Researcher: The target is a bacterial four-helix bundle protein: MNNNQDTNKNKFDLEKRTTEFAKRVIRLCKALPRNPINDRLTGQCAGSAGSIGANYREANDALGKKDFLCRMRISRKEAKETMHWLELIEEANSNIKSRMQDIKQECLELKNILSAIIIKTEKKNNKQE

The starting design is a 74-residue minibinder: QAALDARGERGGWAALGAKVAKIMNRLMIRHLAAANGEEVNEEELKDEADANDPDIEEDERDLRPVHLRRLRAQ

Backbone model:
Amino acid sequence: MNNNQDTNKNKFDLEKRTTEFAKRVIRLCKALPRNPINDRLTGQCAGSAGSIGANYREANDALGKKDFLCRMRISRKEAKETMHWLELIEEANSNIKSRMQDIKQECLELKNILSAIIIKTEKKNNKQE
Amino acid sequence: QAALDARGERGGWAALGAKVAKIMNRLMIRHLAAANGEEVNEEELKDEADANDPDIEEDERDLRPVHLRRLRAQ
């Protein structure tokens, strides 16, 4: 009972983490200069970044292994695509390179987490009928 | 059945995924902390829900994601 204090707020939650990542992408996109290149790149990046968490949340509502894996694989695909757009944004905006490193690292970590989930699920006993 | 889902219980696959995500997050925090010379506070990383999870090994529950975000604009 005695651990009711606020210091126990550090519970990991991937749904929230993917949402926070997409918010960070949105803030990055809003900070970039407006030009035709950035407008295209940021539109693509914000879309795919938002889809990471959207598909992860859909996976969590799945009732079977195959449906779960399908949604997880889409989420991972969106993370890989987001990395591509972030690399292009970095190329187009070299003056913010240091800010790009943290958000790129987070994207890579999300992709790796999603990959680990997929691999572990694929290896788990397939007694779901 | 739908009532069990309405109580917020996830299917077994969602629970497995959440467990694996915690494990991966912990491993990446340890890896990045070592690479960056940062410390990891092992006691604050314990999650009491993990203590009762049969899929979580005793030495796998720890680590917080906060250390990965200490890097800022440089």
């Amino acid at each position: 009972m005695n651990n009711n204090q606020d210091t126990n707020k550090n519970k990991f939650d991937l749904e929230k983490r993917t949402t926070e990542f997409a918010k960070r992408v949105i803030r990055l996109c809003k900070a970039l200069p407006r030009n035709p290149i950035n407008d295209r790149l940021t539109g693509q990046c914000a879309g795919s970044a938002g889809s990471i968490g959207a598909n992860y949340r859909e996976a969590n509502d799945a009732l079977g292994k195959k449906d779960f894996l399908c949604r997880m694989r889409i989420s991972r695909k969106e993370a890989k695509e987001t990395m591509h757009w972030l690399e292009l944004i970095e190329e187009a905006n070299s003056n913010i390179k240091s800010r790009m490193q943290d958000i790129k690292q987070e994207c890579l970590e999300l992709k790796n987490i999603l990959s680990a989930i997929i691999i572990k699920t694929e290896k788990k006993n397939n007694k779901q009928e | 059945q739908a009532a069990l889902d309405a109580r917020g219980e996830r299917g077994g696959w969602a629970a497995l995924g959440a467990k694996v995500a915690k494990i991966m997050n912990r491993l990446m925090i340890r890896h990045l902390a070592a690479a960056n010379g940062e410390e990891v506070n092992e006691e604050e990383l314990k999650d009491e829900a993990d203590a009762n999870d049969p899929d979580i090994e005793e030495d796998e529950r720890d680590l917080r994601p906060v250390h990965l975000r200490r890097l800022r604009a440089q």

Where do they meet?

Modeller: The binder's first helix lies along the target's helices. Binder Trp13 sits among target Gly64, Lys65, Phe68, Thr121 and Lys124. Binder Leu16, Val20, Met24 and Met28 follow a strip of the target running from Lys124 back to Glu109, while binder Ala21, Lys22 and Asn25 gather around target Phe12. All structures here are computed, and every change in binding is a judgement drawn from a model's assessment of the interface, with nothing measured. Each mutant is built on and compared with the best design so far, called the reference.

Researcher: What does Ile29Ala do in the first helix?

Modeller: Predicted binding is about the same, so the starting design remains the reference. Neither side chain holds a steady contact with the target. The binder shifts and its Asp55 gains a salt bridge to target Lys124, without a net benefit.

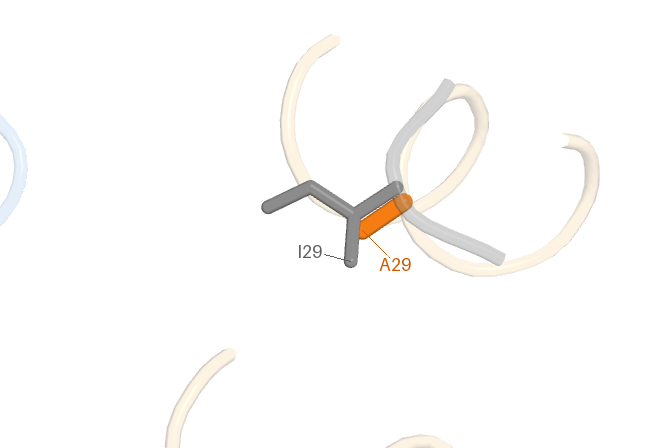
Ile29Ala, with no target residue near enough to draw; close-ups show the old side chain in gray, the new in orange and any target residues in blue. Only one of the repeated predictions is pictured each time, with dashes for its possible hydrogen bonds; the discussion ignores those that don't recur across predictions.

Researcher: And its neighbour, Met28Arg?

Modeller: Predicted binding is weaker, and methionine stays. Met28 rests against target Glu109 and Ile113. Arginine might seem a natural partner for the glutamate, but it could also bring charge against the nonpolar isoleucine. That is only an inference, because the mutant cannot be placed reliably on the target.

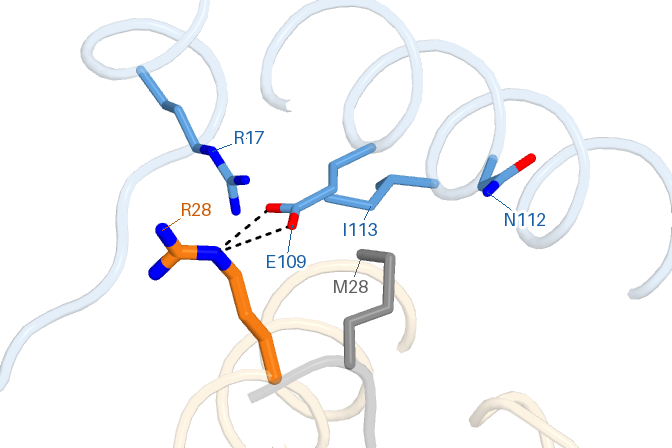
Met28Arg beside target Arg17, Glu109, Asn112 and Ile113.

Researcher: What about Trp13Asn, early in that helix?

Modeller: This mutant has far weaker predicted binding and is dropped. Tryptophan's broad ring system reaches from target Gly64, Lys65 and Phe68 across to Thr121 and Lys124. A small, polar asparagine probably cannot cover that surface, and no trustworthy bound arrangement emerges.

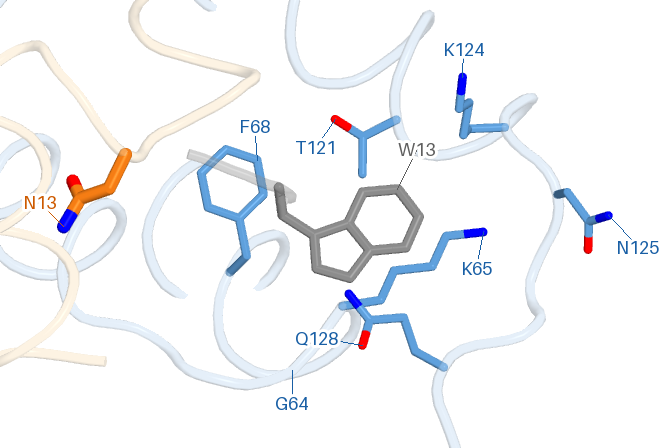
Trp13Asn laid onto the reference pose, with target residues including Lys65, Phe68, Thr121 and Lys124.

Researcher: How does Arg10Thr fare, in the opening loop?

Modeller: It leaves predicted binding essentially unchanged, and Arg10 remains. The binder moves, but neither residue engages the target consistently, which may be why the lost charge matters little.

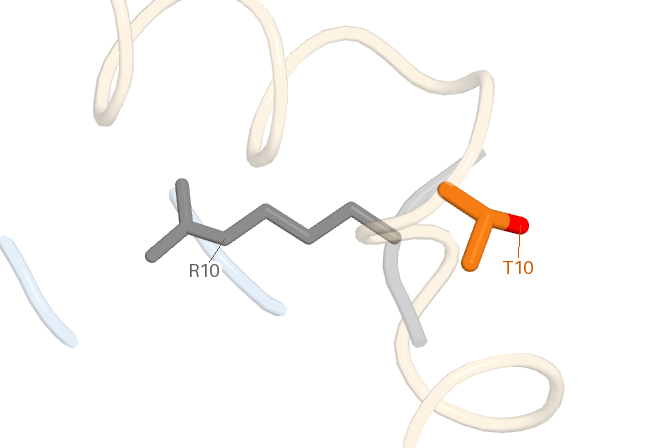
Arg10Thr, with the old binder laid onto the new pose and no target residue in drawing range.

Researcher: What happens with Arg70His, in the second helix?

Modeller: Predicted binding is stronger, and this mutant becomes the reference. Neither residue has a steady target partner here, so the effect seems indirect. The binder repositions, and its Asp59 and Asp62 gain salt bridges to target Lys120. Replacing a long, positive side chain may let the second helix settle closer to this lysine-rich surface.

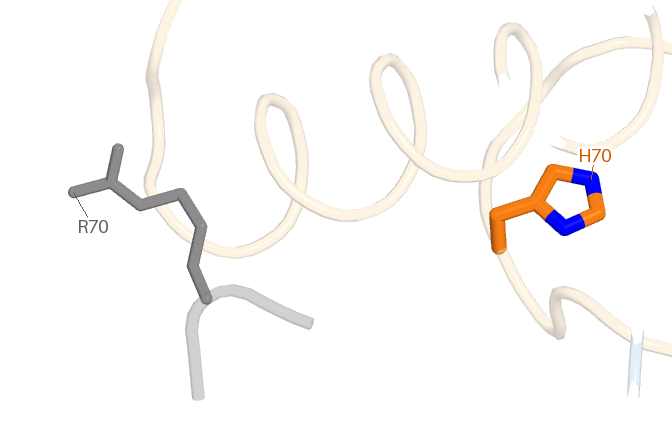
Arg70His, with the old binder overlaid on the new pose and no target residue close enough to show.

Researcher: And Asp62Phe, in the same helix?

Modeller: The prediction is for stronger binding, so Phe62 joins His70 in the reference. The aspartate's salt bridge to target Lys120 gives way to a ring lying against Ile119, Lys120 and Lys123. Lysines have long hydrocarbon stems, which together with isoleucine can offer a nonpolar bed for a ring. The pose also changes: binder Trp13 leaves target Thr121 and Lys124 for Asn60 and Ala62, hydrogen bonding to that alanine's backbone.

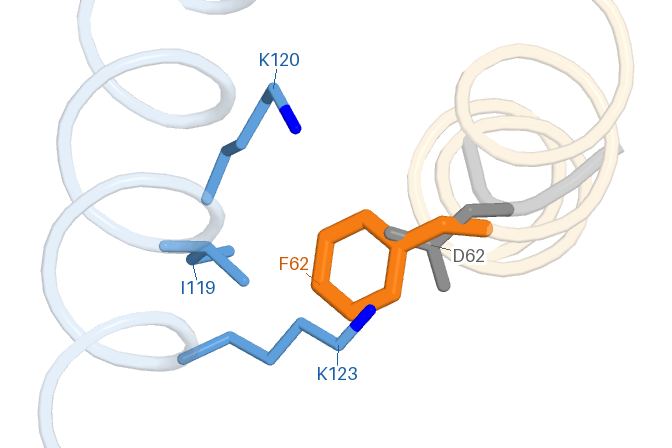
Asp62Phe with target Ile119, Lys120 and Lys123.

Researcher: What does Asp59Trp do, one turn away?

Modeller: Predicted binding is far weaker, so Asp59 stays. Tryptophan still touches target Lys120 but cannot replace the salt bridge. As the binder shifts, its Ala14 loses target Asn60 and its Leu16 loses Lys120. This position seems better suited to pairing with the lysine's charge than to covering its stem.

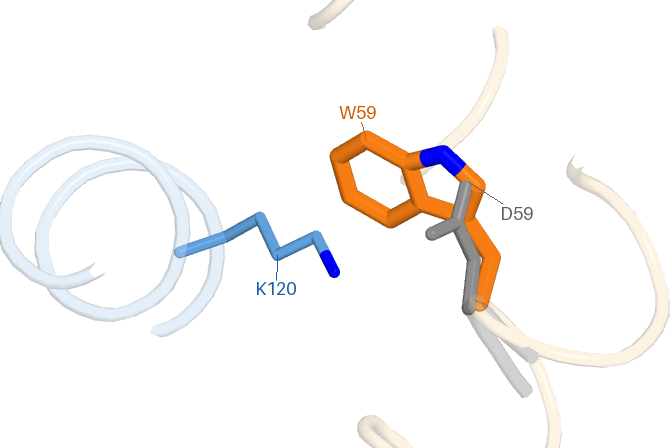
Asp59Trp next to target Lys120.

Researcher: Back in the first helix, what about Val20Pro?

Modeller: It makes predicted binding far weaker and is set aside. Val20 nestles against target Ala116 and Ile117, whereas the mutant has no dependable placement. Proline lacks the backbone amide hydrogen that a helix uses for hydrogen bonding, so it probably distorts the helix in the middle of the interface.

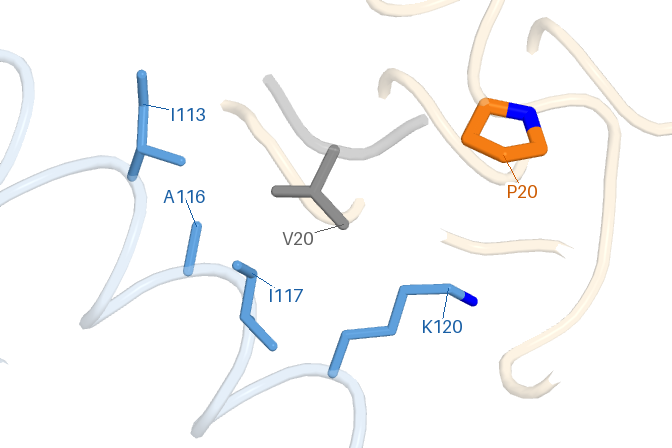
Val20Pro laid onto the reference pose, with target Ile113, Ala116, Ile117 and Lys120.

Researcher: And Glu9Asp, in the opening loop?

Modeller: Predicted binding holds level, and the reference stands. The mutation shortens the side chain while keeping its negative charge, and neither version makes lasting contact with the target.

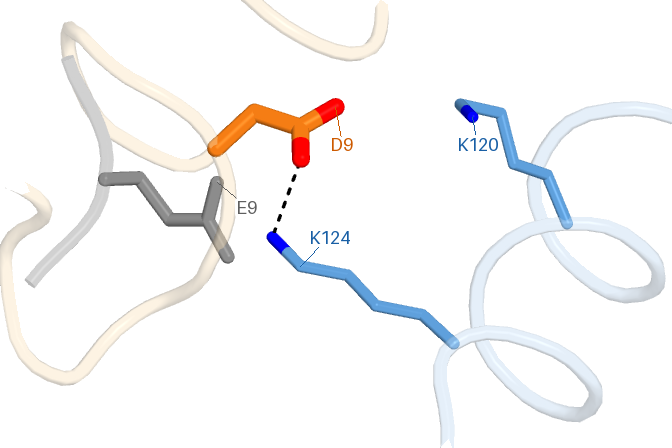
Glu9Asp with target Lys120 and Lys124.

Researcher: How does Phe62Trp compare?

Modeller: Predicted binding is weaker, so phenylalanine is kept. Both rings meet target Ile119, Lys120 and Lys123, but the binder shifts, returning its Trp13 from target Asn60 and Ala62 to Gly64, Thr121 and Lys124. The larger ring may fit less comfortably, though the contacts alone do not establish that.

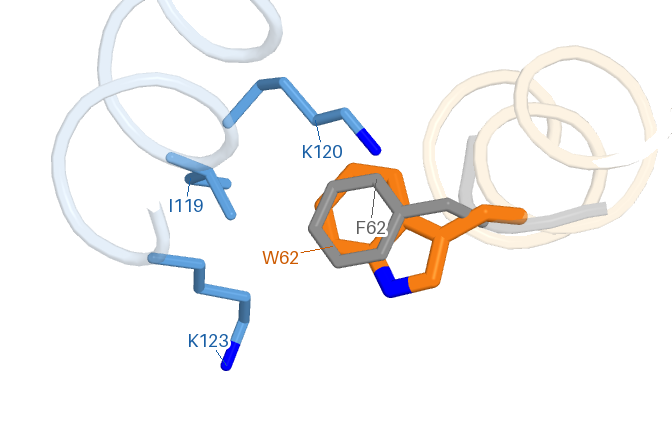
Phe62Trp against target Ile119, Lys120 and Lys123.

Researcher: What about Ala2Gln, near the amino terminus?

Modeller: There is no appreciable change in predicted binding, and Ala2 stays. This loop position has no stable target contact with either side chain. Binder Asn25 loses touch with target Phe12, at no evident cost.

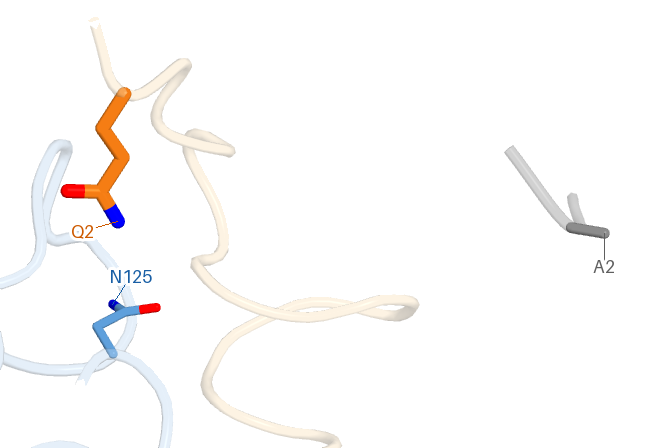
Ala2Gln near target Asn125, with the old binder laid onto the new pose.

Researcher: And Lys22Arg, in the first helix?

Modeller: Predicted binding is stronger, and Arg22 is carried forward with Phe62 and His70. Like lysine, arginine leans on target Phe12, but its flat guanidinium group may suit the aromatic ring better. In the shifted pose, binder Arg10 gains a salt bridge to target Asp61, and binder Trp13 trades target Asn60 and Ala62 for Gly64 and Thr121. The benefit therefore need not be wholly local.

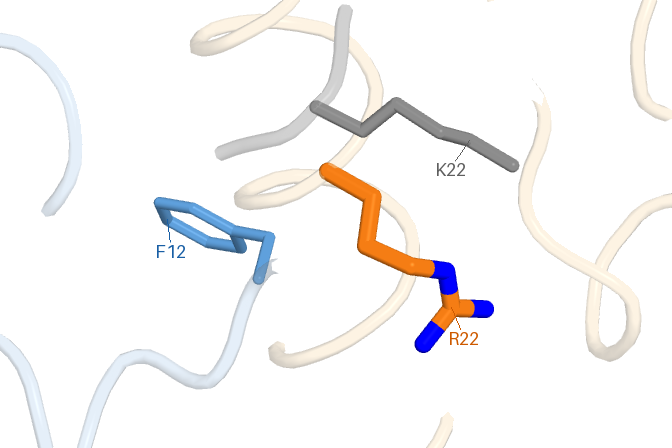
Lys22Arg beside target Phe12.

Researcher: What does Asn25Thr do, a turn further along?

Modeller: Predicted binding is much the same, so the reference keeps Asn25. Threonine preserves the contact with target Phe12 and the hydrogen bond to Arg17, and also reaches Lys11. Binder Arg26 and Ile29 gain contact with Phe12 as binder Ala21 loses it, and the Arg10 salt bridge disappears. Either small polar side chain appears able to do the job.

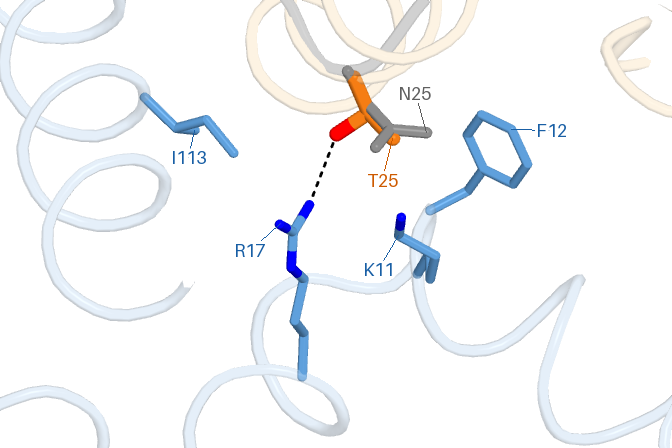
Asn25Thr among target Lys11, Phe12, Arg17 and Ile113.

Researcher: And Gln74Trp, at the carboxyl terminus?

Modeller: Far weaker binding is predicted, and glutamine remains. Both residues touch target Leu108, so offering leucine a larger hydrophobic partner is not enough. The binder moves and its Arg10 loses the salt bridge to target Asp61, but Asn25Thr loses that too without penalty. The contacts leave the size of this drop unexplained.

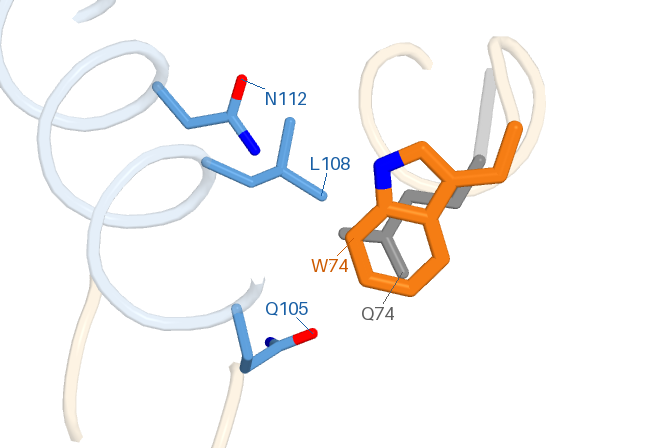
Gln74Trp with target Gln105, Leu108 and Asn112.

Researcher: How does Trp13Asn behave on the present reference?

Modeller: Predicted binding is weaker, and Trp13 is retained. This time the mutant can be placed: asparagine touches target Asn60 and Phe68 and hydrogen bonds to the Asn60 backbone. It gives up target Gly64, Lys65, Thr121 and Lys124, and the new bond apparently cannot make up for that coverage. The penalty is smaller than on the starting design, perhaps because the second helix now lends more support.

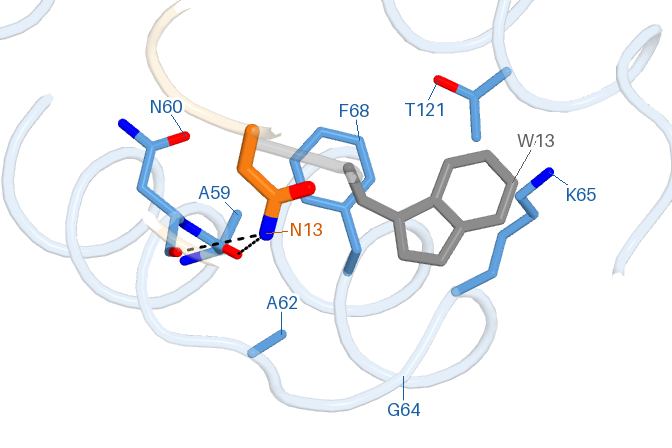
Trp13Asn with target residues including Asn60, Gly64, Lys65, Phe68 and Thr121.

Researcher: What about Phe62Ile?

Modeller: Predicted binding is far weaker, leaving the reference as it is. Where phenylalanine covers target Ile119, Lys120 and Lys123, isoleucine only grazes Lys123. The binder shifts, and its Trp13 and Leu16 lose target Lys124. Being hydrophobic seems insufficient here, as the shorter, branched side chain probably lacks the ring's reach and flat face.

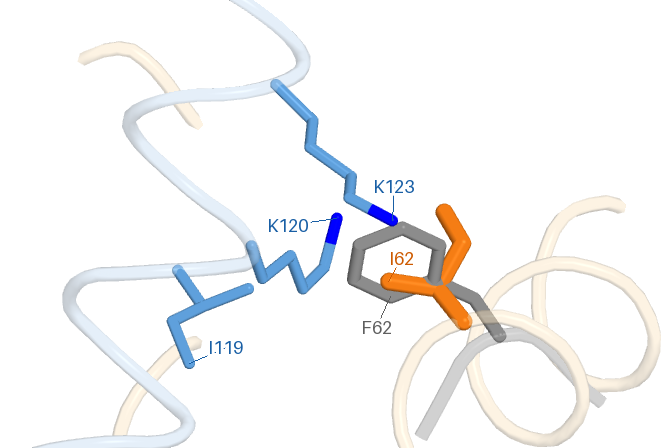
Phe62Ile alongside target Ile119, Lys120 and Lys123.

Researcher: And Glu44Ala, in the loop between the helices?

Modeller: It gives weaker predicted binding and is not kept. Neither residue contacts the target steadily. Binder Trp13 moves from target Gly64, Thr121 and Lys124 toward Asn60 and Ala62, but a similar move accompanies the gain with Asp62Phe, so the contacts offer no clear cause.

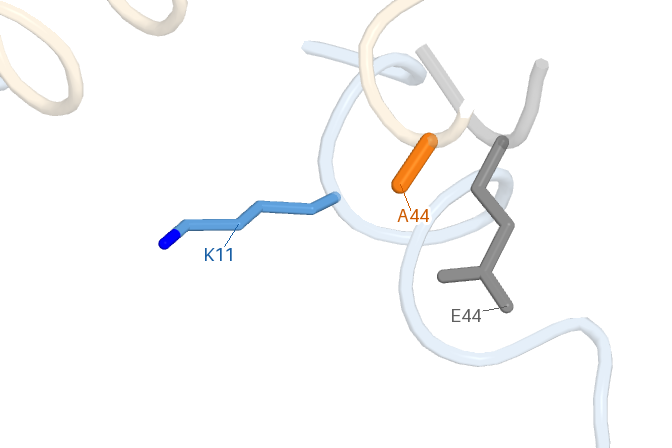
Glu44Ala with target Lys11.

Researcher: What happens with Phe62Pro?

Modeller: Predicted binding comes out far weaker, and Phe62 stays. Proline keeps none of the ring's steady contacts. Binder Asp59 also loses its salt bridge to target Lys120, and binder Val66 parts from target Ala116 and Ile119. That pattern suggests proline disturbs the second helix as well as removing the ring.

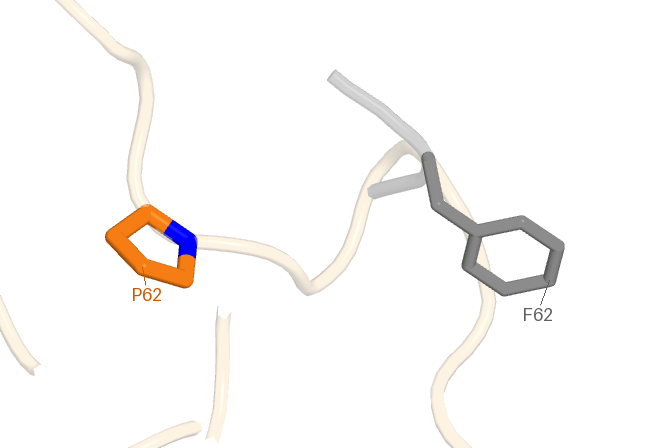
Phe62Pro, with the old binder laid onto the new pose and no target residue near enough to appear.

Researcher: Which design ranks highest overall?

Modeller: The one combining Lys22Arg, Asp62Phe and Arg70His, whose predicted binding is far stronger than the starting design's: QAALDARGERGGWAALGAKVARIMNRLMIRHLAAANGEEVNEEELKDEADANDPDIEEDERFLRPVHLRHLRAQ

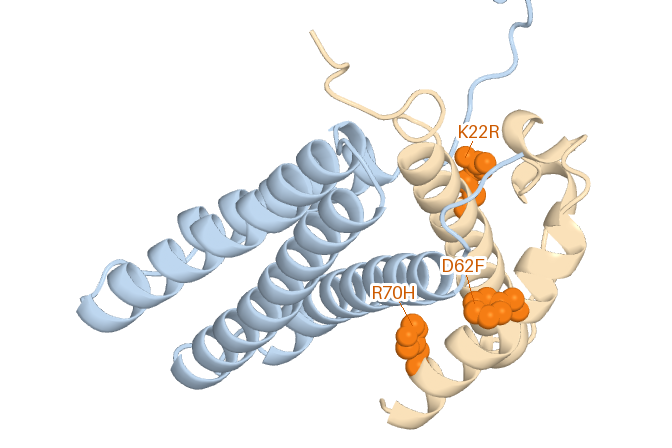
The whole final complex, with the target pale blue, the binder pale orange and the side chains from Lys22Arg, Asp62Phe and Arg70His as orange spheres.

Researcher: So what does this target want from a binder?

Modeller: The predictions favor an interface shared between two intact helices. On the first, they favor a broad aromatic side chain at binder position 13, beside target Phe68, and nonpolar ones such as Val20 and Met28 along the target helix from Glu109 to Lys120. Near target Phe12, arginine is preferred to lysine at binder position 22, while either asparagine or threonine at 25 supplies the hydrogen bond to target Arg17.

On the second helix, they favor Asp59 to pair with the charge of target Lys120, and Phe62 to cover Ile119 and the neighbouring lysines. Shape seems to matter at 62, where phenylalanine outranks aspartate, tryptophan, isoleucine and proline. Binder Val66 continues that nonpolar face, and histidine, which touches target Asn112 in the final design, is preferred to arginine at 70.

The predictions argue against proline at binder positions 20 and 62, asparagine at 13, arginine at 28, and tryptophan at 59 or 74. Positions 2, 9, 10 and 29 tolerate the substitutions tried, but Glu44Ala and Arg70His show that a residue without a steady target contact can still change predicted binding.